The antibody Fv in this study covers a patch of strands and loops on a DUF3421 domain-containing protein from Calicophoron daubneyi. This surface mixes exposed hydrophobic side chains with acidic, basic and neutral polar groups. None of these binders has been made or assayed, and all structures and outcomes are computed.

Target sequence: MGLTWESDSDGHVPDNAISVGDGVYVARMRQSGDLIPGKVVPDNDKAYCCYGGREYEHTRYEVLCNEGSRRYDWVADSDGHVPDDAVEAGRSSQGDKIYIARSRINGEPVVGKVQDGLDCAYFPYGGEEHVKTNYEVLVTRD

Starting design: VH: EVQLQQSGPELVQPGASVKISCKTSGYDFTRYLMHWVKQSHGKSLEWIGGIHPKLDFISYKQSFKDKATLTVDKSSSTAYMELNSLTSEDSAVYYCATKRLKYWGQGTLVTVSA VL: DILLTQSPAILSVSPGERVSFSCRASQSIDIDLHWFQQRINGSPRLLIEYATKLASGIPSRFSGSGSGTDFTLTINSVESEDIADYYCQQSDQFPWTFGSGTKLEIK

Computed backbone of the complex, before any changes:
Amino acid sequence: MGLTWESDSDGHVPDNAISVGDGVYVARMRQSGDLIPGKVVPDNDKAYCCYGGREYEHTRYEVLCNEGSRRYDWVADSDGHVPDDAVEAGRSSQGDKIYIARSRINGEPVVGKVQDGLDCAYFPYGGEEHVKTNYEVLVTRD
Amino acid sequence: EVQLQQSGPELVQPGASVKISCKTSGYDFTRYLMHWVKQSHGKSLEWIGGIHPKLDFISYKQSFKDKATLTVDKSSSTAYMELNSLTSEDSAVYYCATKRLKYWGQGTLVTVSA
Amino acid sequence: DILLTQSPAILSVSPGERVSFSCRASQSIDIDLHWFQQRINGSPRLLIEYATKLASGIPSRFSGSGSGTDFTLTINSVESEDIADYYCQQSDQFPWTFGSGTKLEIK
């Protein structure tokens, strides 16, 4: 009936998975005690998140899906801010809420995180955790 | 009133190390990356790296990975940069800056002399 | 690394003139371009953030434009206190980089 998190593995994505283009989809996974949004790239048979300065590969993850055709948007924000109605995708081991961000690095779409109480978005790309001060946040319309 | 107060000028010999402090006040130290920037005399600004006081995150420009070490002390809201194996190429003013380079320290002059 | 190319290296103008500073990025950085002023004895001072947004406390005679690879800082009526070096800086990705600067001289 709305946005759902559905388990998948080995680069697979369910029907109605939310894409950010170029064969990249929104996922979340546990890393180091955090539940972290990131990306799944079917062509690589893997999902990715970032933590502690590094990109981590995952073969098991949850994919964000829009089964109910819920209205959502990607809304620009910056400097650690998130819009009202931002989708909470996870949280840190210390309980800080984590939201879904997207951007581009070298022309490639990336999905990562904005964590409550911090000043940037963080993206998995090229084996590293990349910092962006300007990004888009996934929001719902209800 | 965000303030970044850096330690005073350093005159050092080649091969030595120096540790520059950046004591902060007036904002939540743990929320923002602290950045360090080098400016050689008469030249442009060069980003050295950034460290997050709360996260386990440090990033360096590649040319500084073996030169600079960034640390923080959360209890004193102070960031540090250590420069090792100093040469004349390291003589410069070094700045700390935060909130995406909105607030800057006053700069610390490091002079490496024979 | 993203190269920022500033031109010209020196601008020499009379008080009251309009001046423009150019910054070109080696690849698209969208709007992640910021402008700084540095007076001879001072730290860098943020003037414009995200290409067009005037920073708090900065006089309205300063403005910024551009996106992608071409960016411009403009002072619509130069004052003597504007004697300084001007730098562009990108925050699109680490390592953050600065342009080589443009020196503004007042005749």

Numbering runs sequentially along each chain and follows no antibody convention. The heavy chain mainly covers the target's Gly117–Asp119 loop and Tyr122, while the light chain meets Ser78, Asp79 and the stretch from Val131 to Asn134. Each variant is built on and compared with the template, the best design so far.

## Variant 1: heavy-chain 55 and 57

Heavy-chain L55Y+F57R ranks worse than the template. In CDR-H2, Leu55 lies against the target's Leu118 and Tyr122, and Phe57 against Tyr122 and Val131. The new Tyr55 keeps Leu118 and hydrogen-bonds to the target's Gln115, while Arg57 touches Gly53 and forms a salt bridge with Glu129. Neither packs on Tyr122 or Val131. Exposed polar bonds compete with water, and here they probably fail to repay the lost hydrophobic contact.

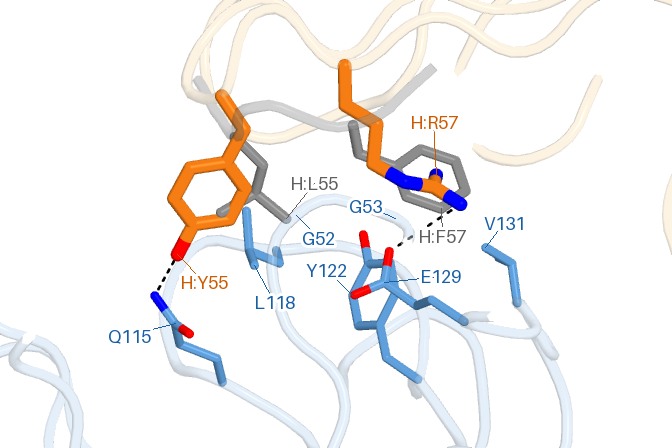
Heavy-chain L55Y+F57R near the target's Gln115, Leu118, Tyr122, Glu129 and Val131, with old side chains gray, new ones orange and target residues blue. Here and below, any dashes link polar atoms that lie close in one sampled model; some don't hold up in repeat predictions, and the text doesn't count them.

## Variant 2: heavy-chain 32 and 57

Heavy-chain Y32W+F57I is predicted to be very harmful. In the template, Tyr32 of CDR-H1 rests on the target's Asp119, and Phe57 covers Tyr122 and Val131. Tryptophan needs more room than tyrosine, and branched isoleucine lacks phenylalanine's flat face. Either could spoil the fit, but the variant cannot be placed reliably on the target, so its contacts are unknown.

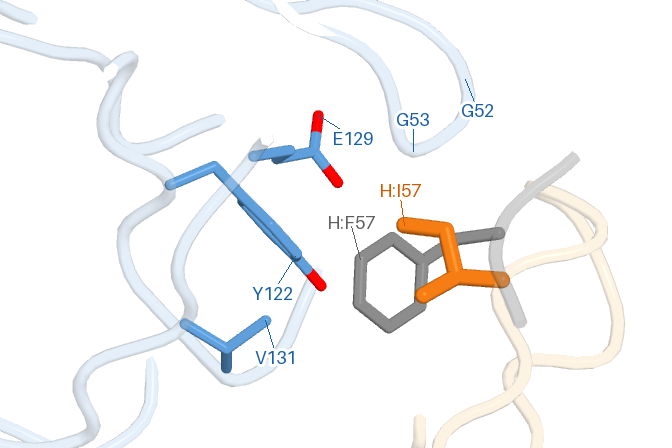
Heavy-chain F57I beside the target's Tyr122, Glu129 and Val131.

## Variant 3: light-chain 91 and 94

By the score, light-chain S91H+F94S is far inferior. Both positions belong to CDR-L3, where Ser91 hydrogen-bonds to the target's Thr133 and Phe94 leans on Val131. No dependable arrangement of the new complex emerges. Histidine may be too bulky for the place of a small hydroxyl, and serine offers valine little nonpolar surface.

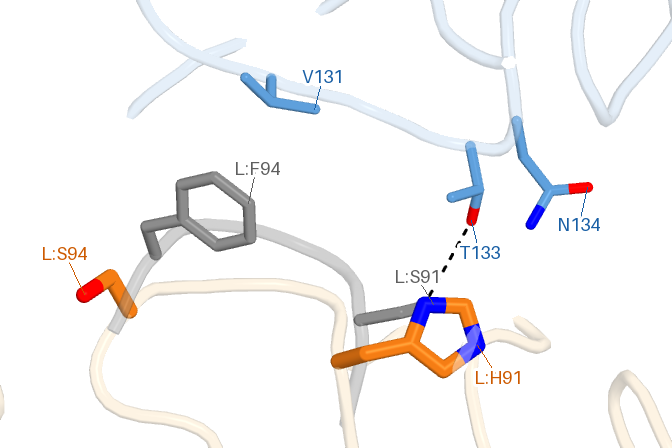
Light-chain S91H+F94S with the target's Val131, Thr133 and Asn134.

## Variant 4: light-chain 27 and 50

Light-chain Q27H+Y50L ranks far worse, and its binding mode is uncertain. Gln27 of CDR-L1 only grazes the target's Asn106. Tyr50 of CDR-L2, however, packs against Ser78, Asp79 and Asn134, and hydrogen-bonds to Asp79 and to both the side chain and backbone of Thr133. Leucine has no polar group to continue these bonds, which makes Y50L the likelier cause.

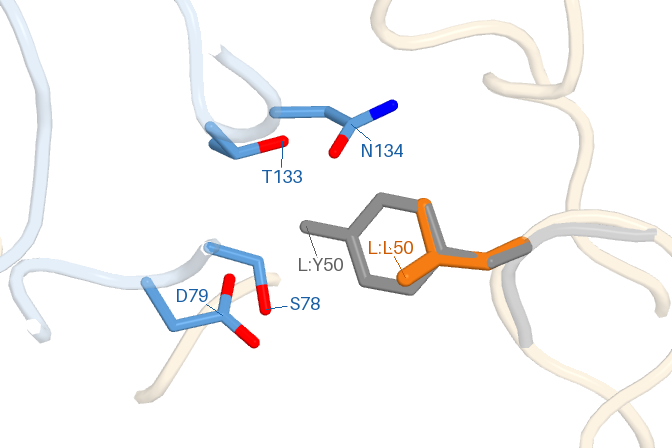
Light-chain Y50L, laid onto the template's pose, among the target's Ser78, Asp79, Thr133 and Asn134.

## Variant 5: heavy-chain 31, 57 and 100

A large drop in rank follows heavy-chain R31Y+F57Y+R100Q. The template's Arg31, in CDR-H1, lies along the target's Gly117 and Leu118 and makes a backbone-to-backbone hydrogen bond with Asp119. Arg100, in CDR-H3, forms a salt bridge with Asp79 and touches Thr133. The variant removes positive charge from a face that meets several aspartates and adds a hydroxyl to the ring that covers Val131. Without a trustworthy model of the complex, these effects cannot be separated.

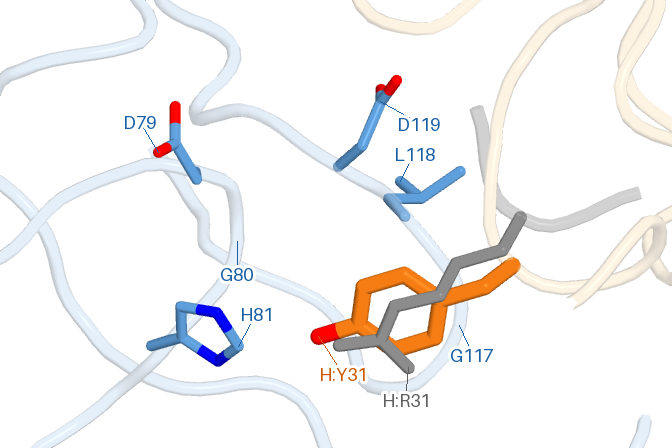
Heavy-chain R31Y near the target's Asp79, Gly117, Leu118 and Asp119.

## Variant 6: light-chain 32 and 93

The pair light-chain D32L+Q93I is predicted to be strongly harmful. Asp32 of CDR-L1 touches and hydrogen-bonds to the target's Asn134, whereas Gln93 of CDR-L3 merely brushes Asn106. The new side chains cannot be located with confidence. Leucine would leave the amide of Asn134 without this polar partner, a plausible reason for the decline.

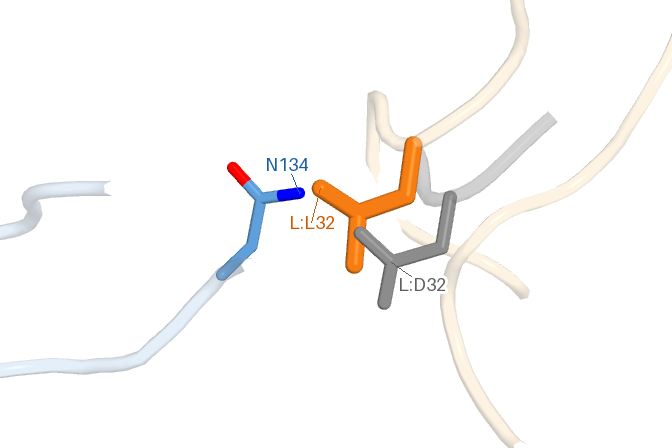
Light-chain D32L next to the target's Asn134.

## Variant 7: heavy-chain 33 and 55

Heavy-chain L33K+L55T is much inferior by the score and yields no reliable structure. Leu33 of CDR-H1 bonds to the target's Asp119 through its backbone, which lysine could also do, but a charged side chain may be costly to enclose here. Threonine is shorter and more polar than Leu55 and probably covers the target's Leu118 and Tyr122 less well.

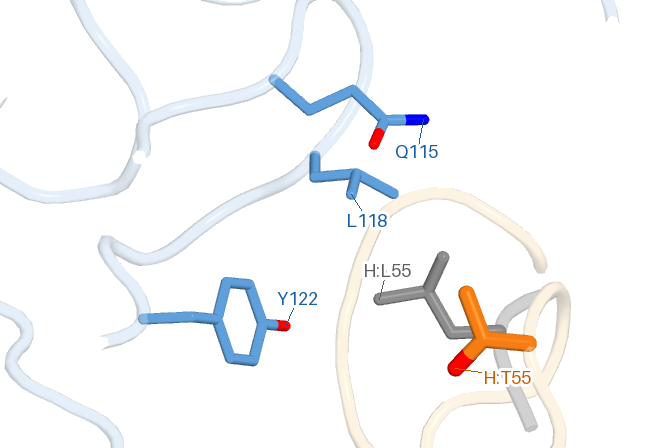
Heavy-chain L55T, superimposed on the template's pose, facing the target's Gln115, Leu118 and Tyr122.

## Variant 8: heavy-chain 31, light-chain 30 and 92

With heavy-chain R31Q and light-chain D30K+D92N, the design ranks far worse. Light-chain Asp92, in CDR-L3, holds the target's Lys132 by a backbone hydrogen bond and a salt bridge, and neutral asparagine cannot keep the latter. Heavy-chain Gln31 shortens the side chain that lies on Gly117 and Leu118. Light-chain Asp30, in CDR-L1, scarcely reaches Asn134, but lysine there could further reduce the attraction for Lys132. These remain inferences, since the variant's placement is unresolved.

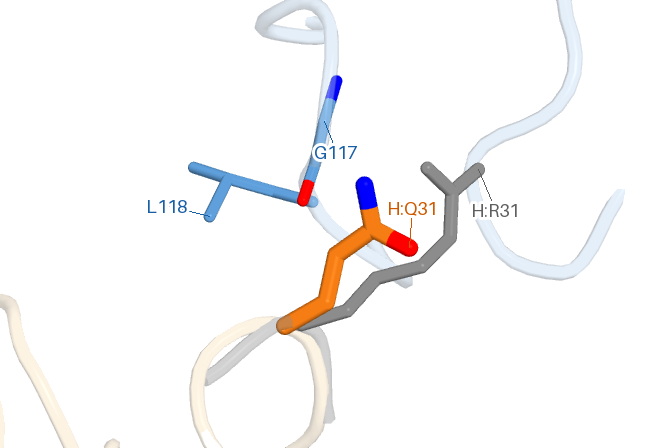
Heavy-chain R31Q, overlaid on the template's pose, by the target's Gly117 and Leu118.

## Variant 9: heavy-chain 56, light-chain 30

Heavy-chain D56M with light-chain D30S is predicted to be helpful, and both substitutions enter the template. Met56 in CDR-H2 skims the target's Gly52 and Gly53, just as Asp56 does. Light-chain Ser30 gives up the faint contact with Asn134 and makes no lasting one. Elsewhere, heavy-chain Arg31 gains a hydrogen bond to the backbone of Leu118. The local contacts do not explain the improvement, though shedding peripheral negative charge may suit a surface rich in aspartate.

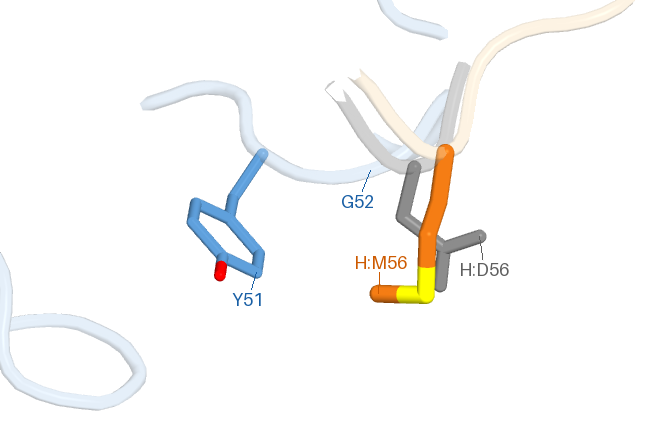
Heavy-chain D56M alongside the target's Tyr51 and Gly52.

## Variant 10: heavy-chain 57, light-chain 50 and 94

Heavy-chain F57L with light-chain Y50H+F94L falls far below the template by the score. Heavy-chain Phe57 now packs against the target's Gly53, Glu129 and Val131, and light-chain Phe94 also meets Val131. Leucines keep the hydrophobic character but offer less surface. Histidine can form hydrogen bonds, yet probably lacks the reach of light-chain Tyr50 toward Asp79 and Thr133. The modelled complex is too uncertain to show which change matters.

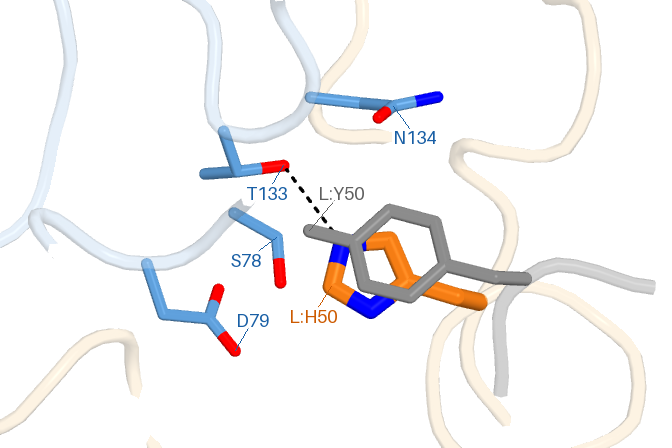
Light-chain Y50H amid the target's Ser78, Asp79, Thr133 and Asn134.

## Variant 11: heavy-chain 33 and 54

Heavy-chain L33W+K54L is superior by the score and becomes the template. Trp33 retains the backbone bond to the target's Asp119, adds a hydrogen bond to Tyr122 and packs against Val131. Its indole, a broad nonpolar ring with an NH donor, seems well matched to these neighbours. In CDR-H2, the change from Lys54 to Leu54 forfeits a salt bridge with Asp96 for a light touch on Leu118.

The surroundings adjust as well. Heavy-chain Arg31 takes over the salt bridge with Asp96 while losing its hydrogen bonds to the Leu118 and Asp119 backbone, and Phe57 regains contact with Tyr122. The gain belongs to the pair, since neither substitution is tried alone.

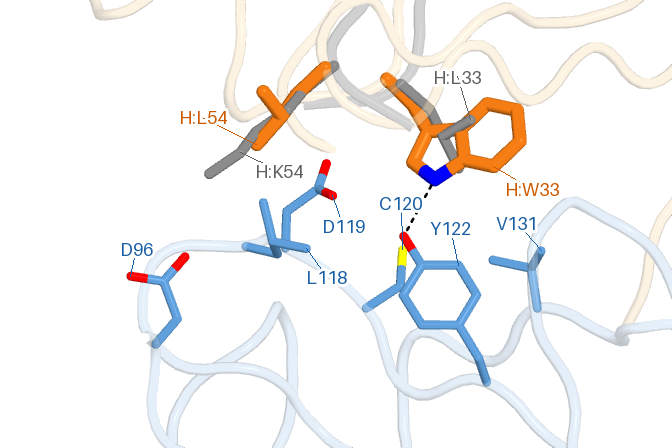
Heavy-chain L33W+K54L with the target's Asp96, Leu118, Asp119, Tyr122 and Val131.

## Variant 12: heavy-chain 52 and 55, light-chain 50

Combining heavy-chain H52Y+L55E with light-chain Y50T is predicted to be very harmful, and no credible binding geometry results. In this template, His52 of CDR-H2 hydrogen-bonds to the target's Asp119, and the larger tyrosine may not fit there. Glu55 would bring a charge against Leu118 and Tyr122. Light-chain Thr50 keeps a hydroxyl, but presumably on too short a side chain to reach the partners of Tyr50.

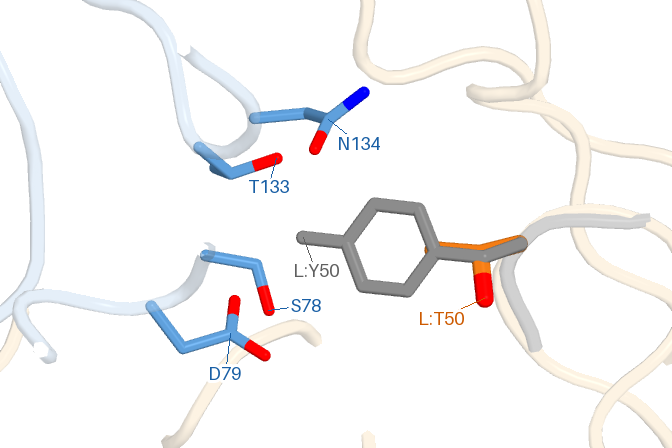
Light-chain Y50T, placed on the template's pose, near the target's Ser78, Asp79, Thr133 and Asn134.

## Variant 13: heavy-chain 32, light-chain 50

Heavy-chain Y32S with light-chain Y50I ranks much worse. Where heavy-chain Tyr32 packs on the target's Asp119, serine hardly reaches it. Light-chain Ile50 keeps no consistent contact, so the packing and hydrogen bonds around Ser78, Asp79, Thr133 and Asn134 that Tyr50 supplies are gone. The loss of both tyrosines' contacts probably accounts for the fall.

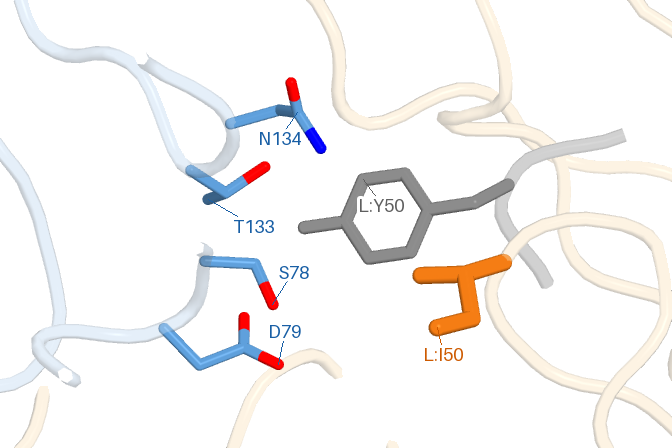
Light-chain Y50I opposite the target's Ser78, Asp79, Thr133 and Asn134.

## Variant 14: heavy-chain 28 and 52, light-chain 91

Heavy-chain D28T+H52M with light-chain S91T ranks better, and all three substitutions are kept. Heavy-chain position 28, in CDR-H1, has no persistent target contact before or after. Met52 exchanges the histidine's hydrogen bond to Asp119 for packing against Leu118, where its flexibility may serve better than a rigid tyrosine ring. Light-chain Thr91 preserves the hydrogen bond to Thr133 with little added bulk.

Heavy-chain Leu54 also settles against Leu118, and Arg31 gains a hydrogen bond to the backbone of Asp116. Fuller enclosure of Leu118 is a reasonable explanation, although no single substitution can be credited.

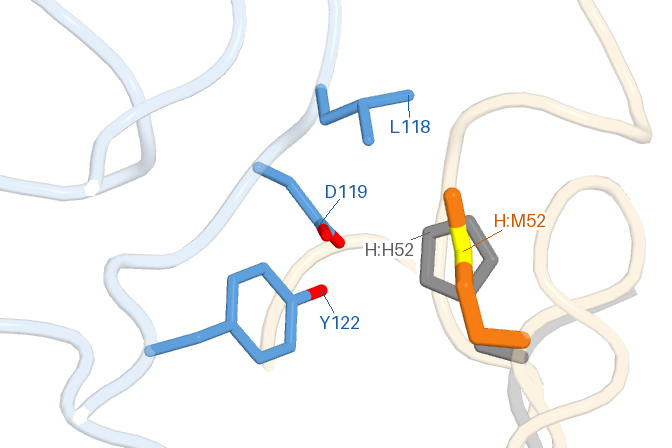
Heavy-chain H52M beside the target's Leu118, Asp119 and Tyr122.

## What the predictions favor

Variant 14 is the best design overall, ranking far better than the start with a confidently predicted interface. It carries heavy-chain D28T+L33W+H52M+K54L+D56M and light-chain D30S+S91T.

Final design: VH: EVQLQQSGPELVQPGASVKISCKTSGYTFTRYWMHWVKQSHGKSLEWIGGIMPLLMFISYKQSFKDKATLTVDKSSSTAYMELNSLTSEDSAVYYCATKRLKYWGQGTLVTVSA VL: DILLTQSPAILSVSPGERVSFSCRASQSISIDLHWFQQRINGSPRLLIEYATKLASGIPSRFSGSGSGTDFTLTINSVESEDIADYYCQQTDQFPWTFGSGTKLEIK

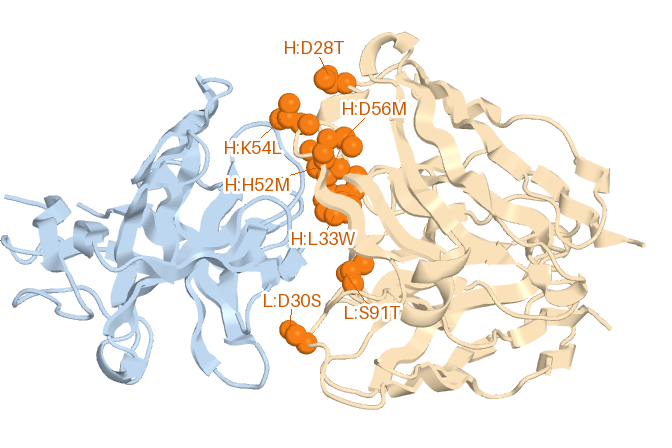
The whole final complex, with the target pale blue, the binder pale orange and side chains that differ from the start as orange spheres.

Because substitutions always come in groups, preferences at single positions are inferred. The predictions favor nonpolar side chains around the target's Leu118, Tyr122 and Val131. Heavy-chain Met52, Leu54 and Leu55 surround Leu118, while heavy-chain Trp33 and Phe57 cover Tyr122 and, with light-chain Phe94, Val131. Heavy-chain Tyr32 and the Trp33 backbone hold Asp119.

The polar part of the site calls for matched partners. Light-chain Tyr50 supplies both a ring and a far-reaching hydroxyl at Asp79 and Thr133, and every variant replacing it ranks far worse. Thr133 also takes a small hydroxyl residue at light-chain 91 and packing from light-chain Trp96. Heavy-chain Arg31 and Arg100 pair with the target's Asp96 and Asp79, while light-chain Asp92 and Asp32 meet Lys132 and Asn134.

The predictions argue against replacing the contacting aromatic residues with smaller ones, putting charge at heavy-chain 33, 55 or 57, adding a ring at light-chain 91, or neutralizing the charged partners just named. Peripheral aspartates, by contrast, appear dispensable. Light-chain framework Glu49 remains close to the like-charged Asp79 of the target, a possible repulsion that no variant examines.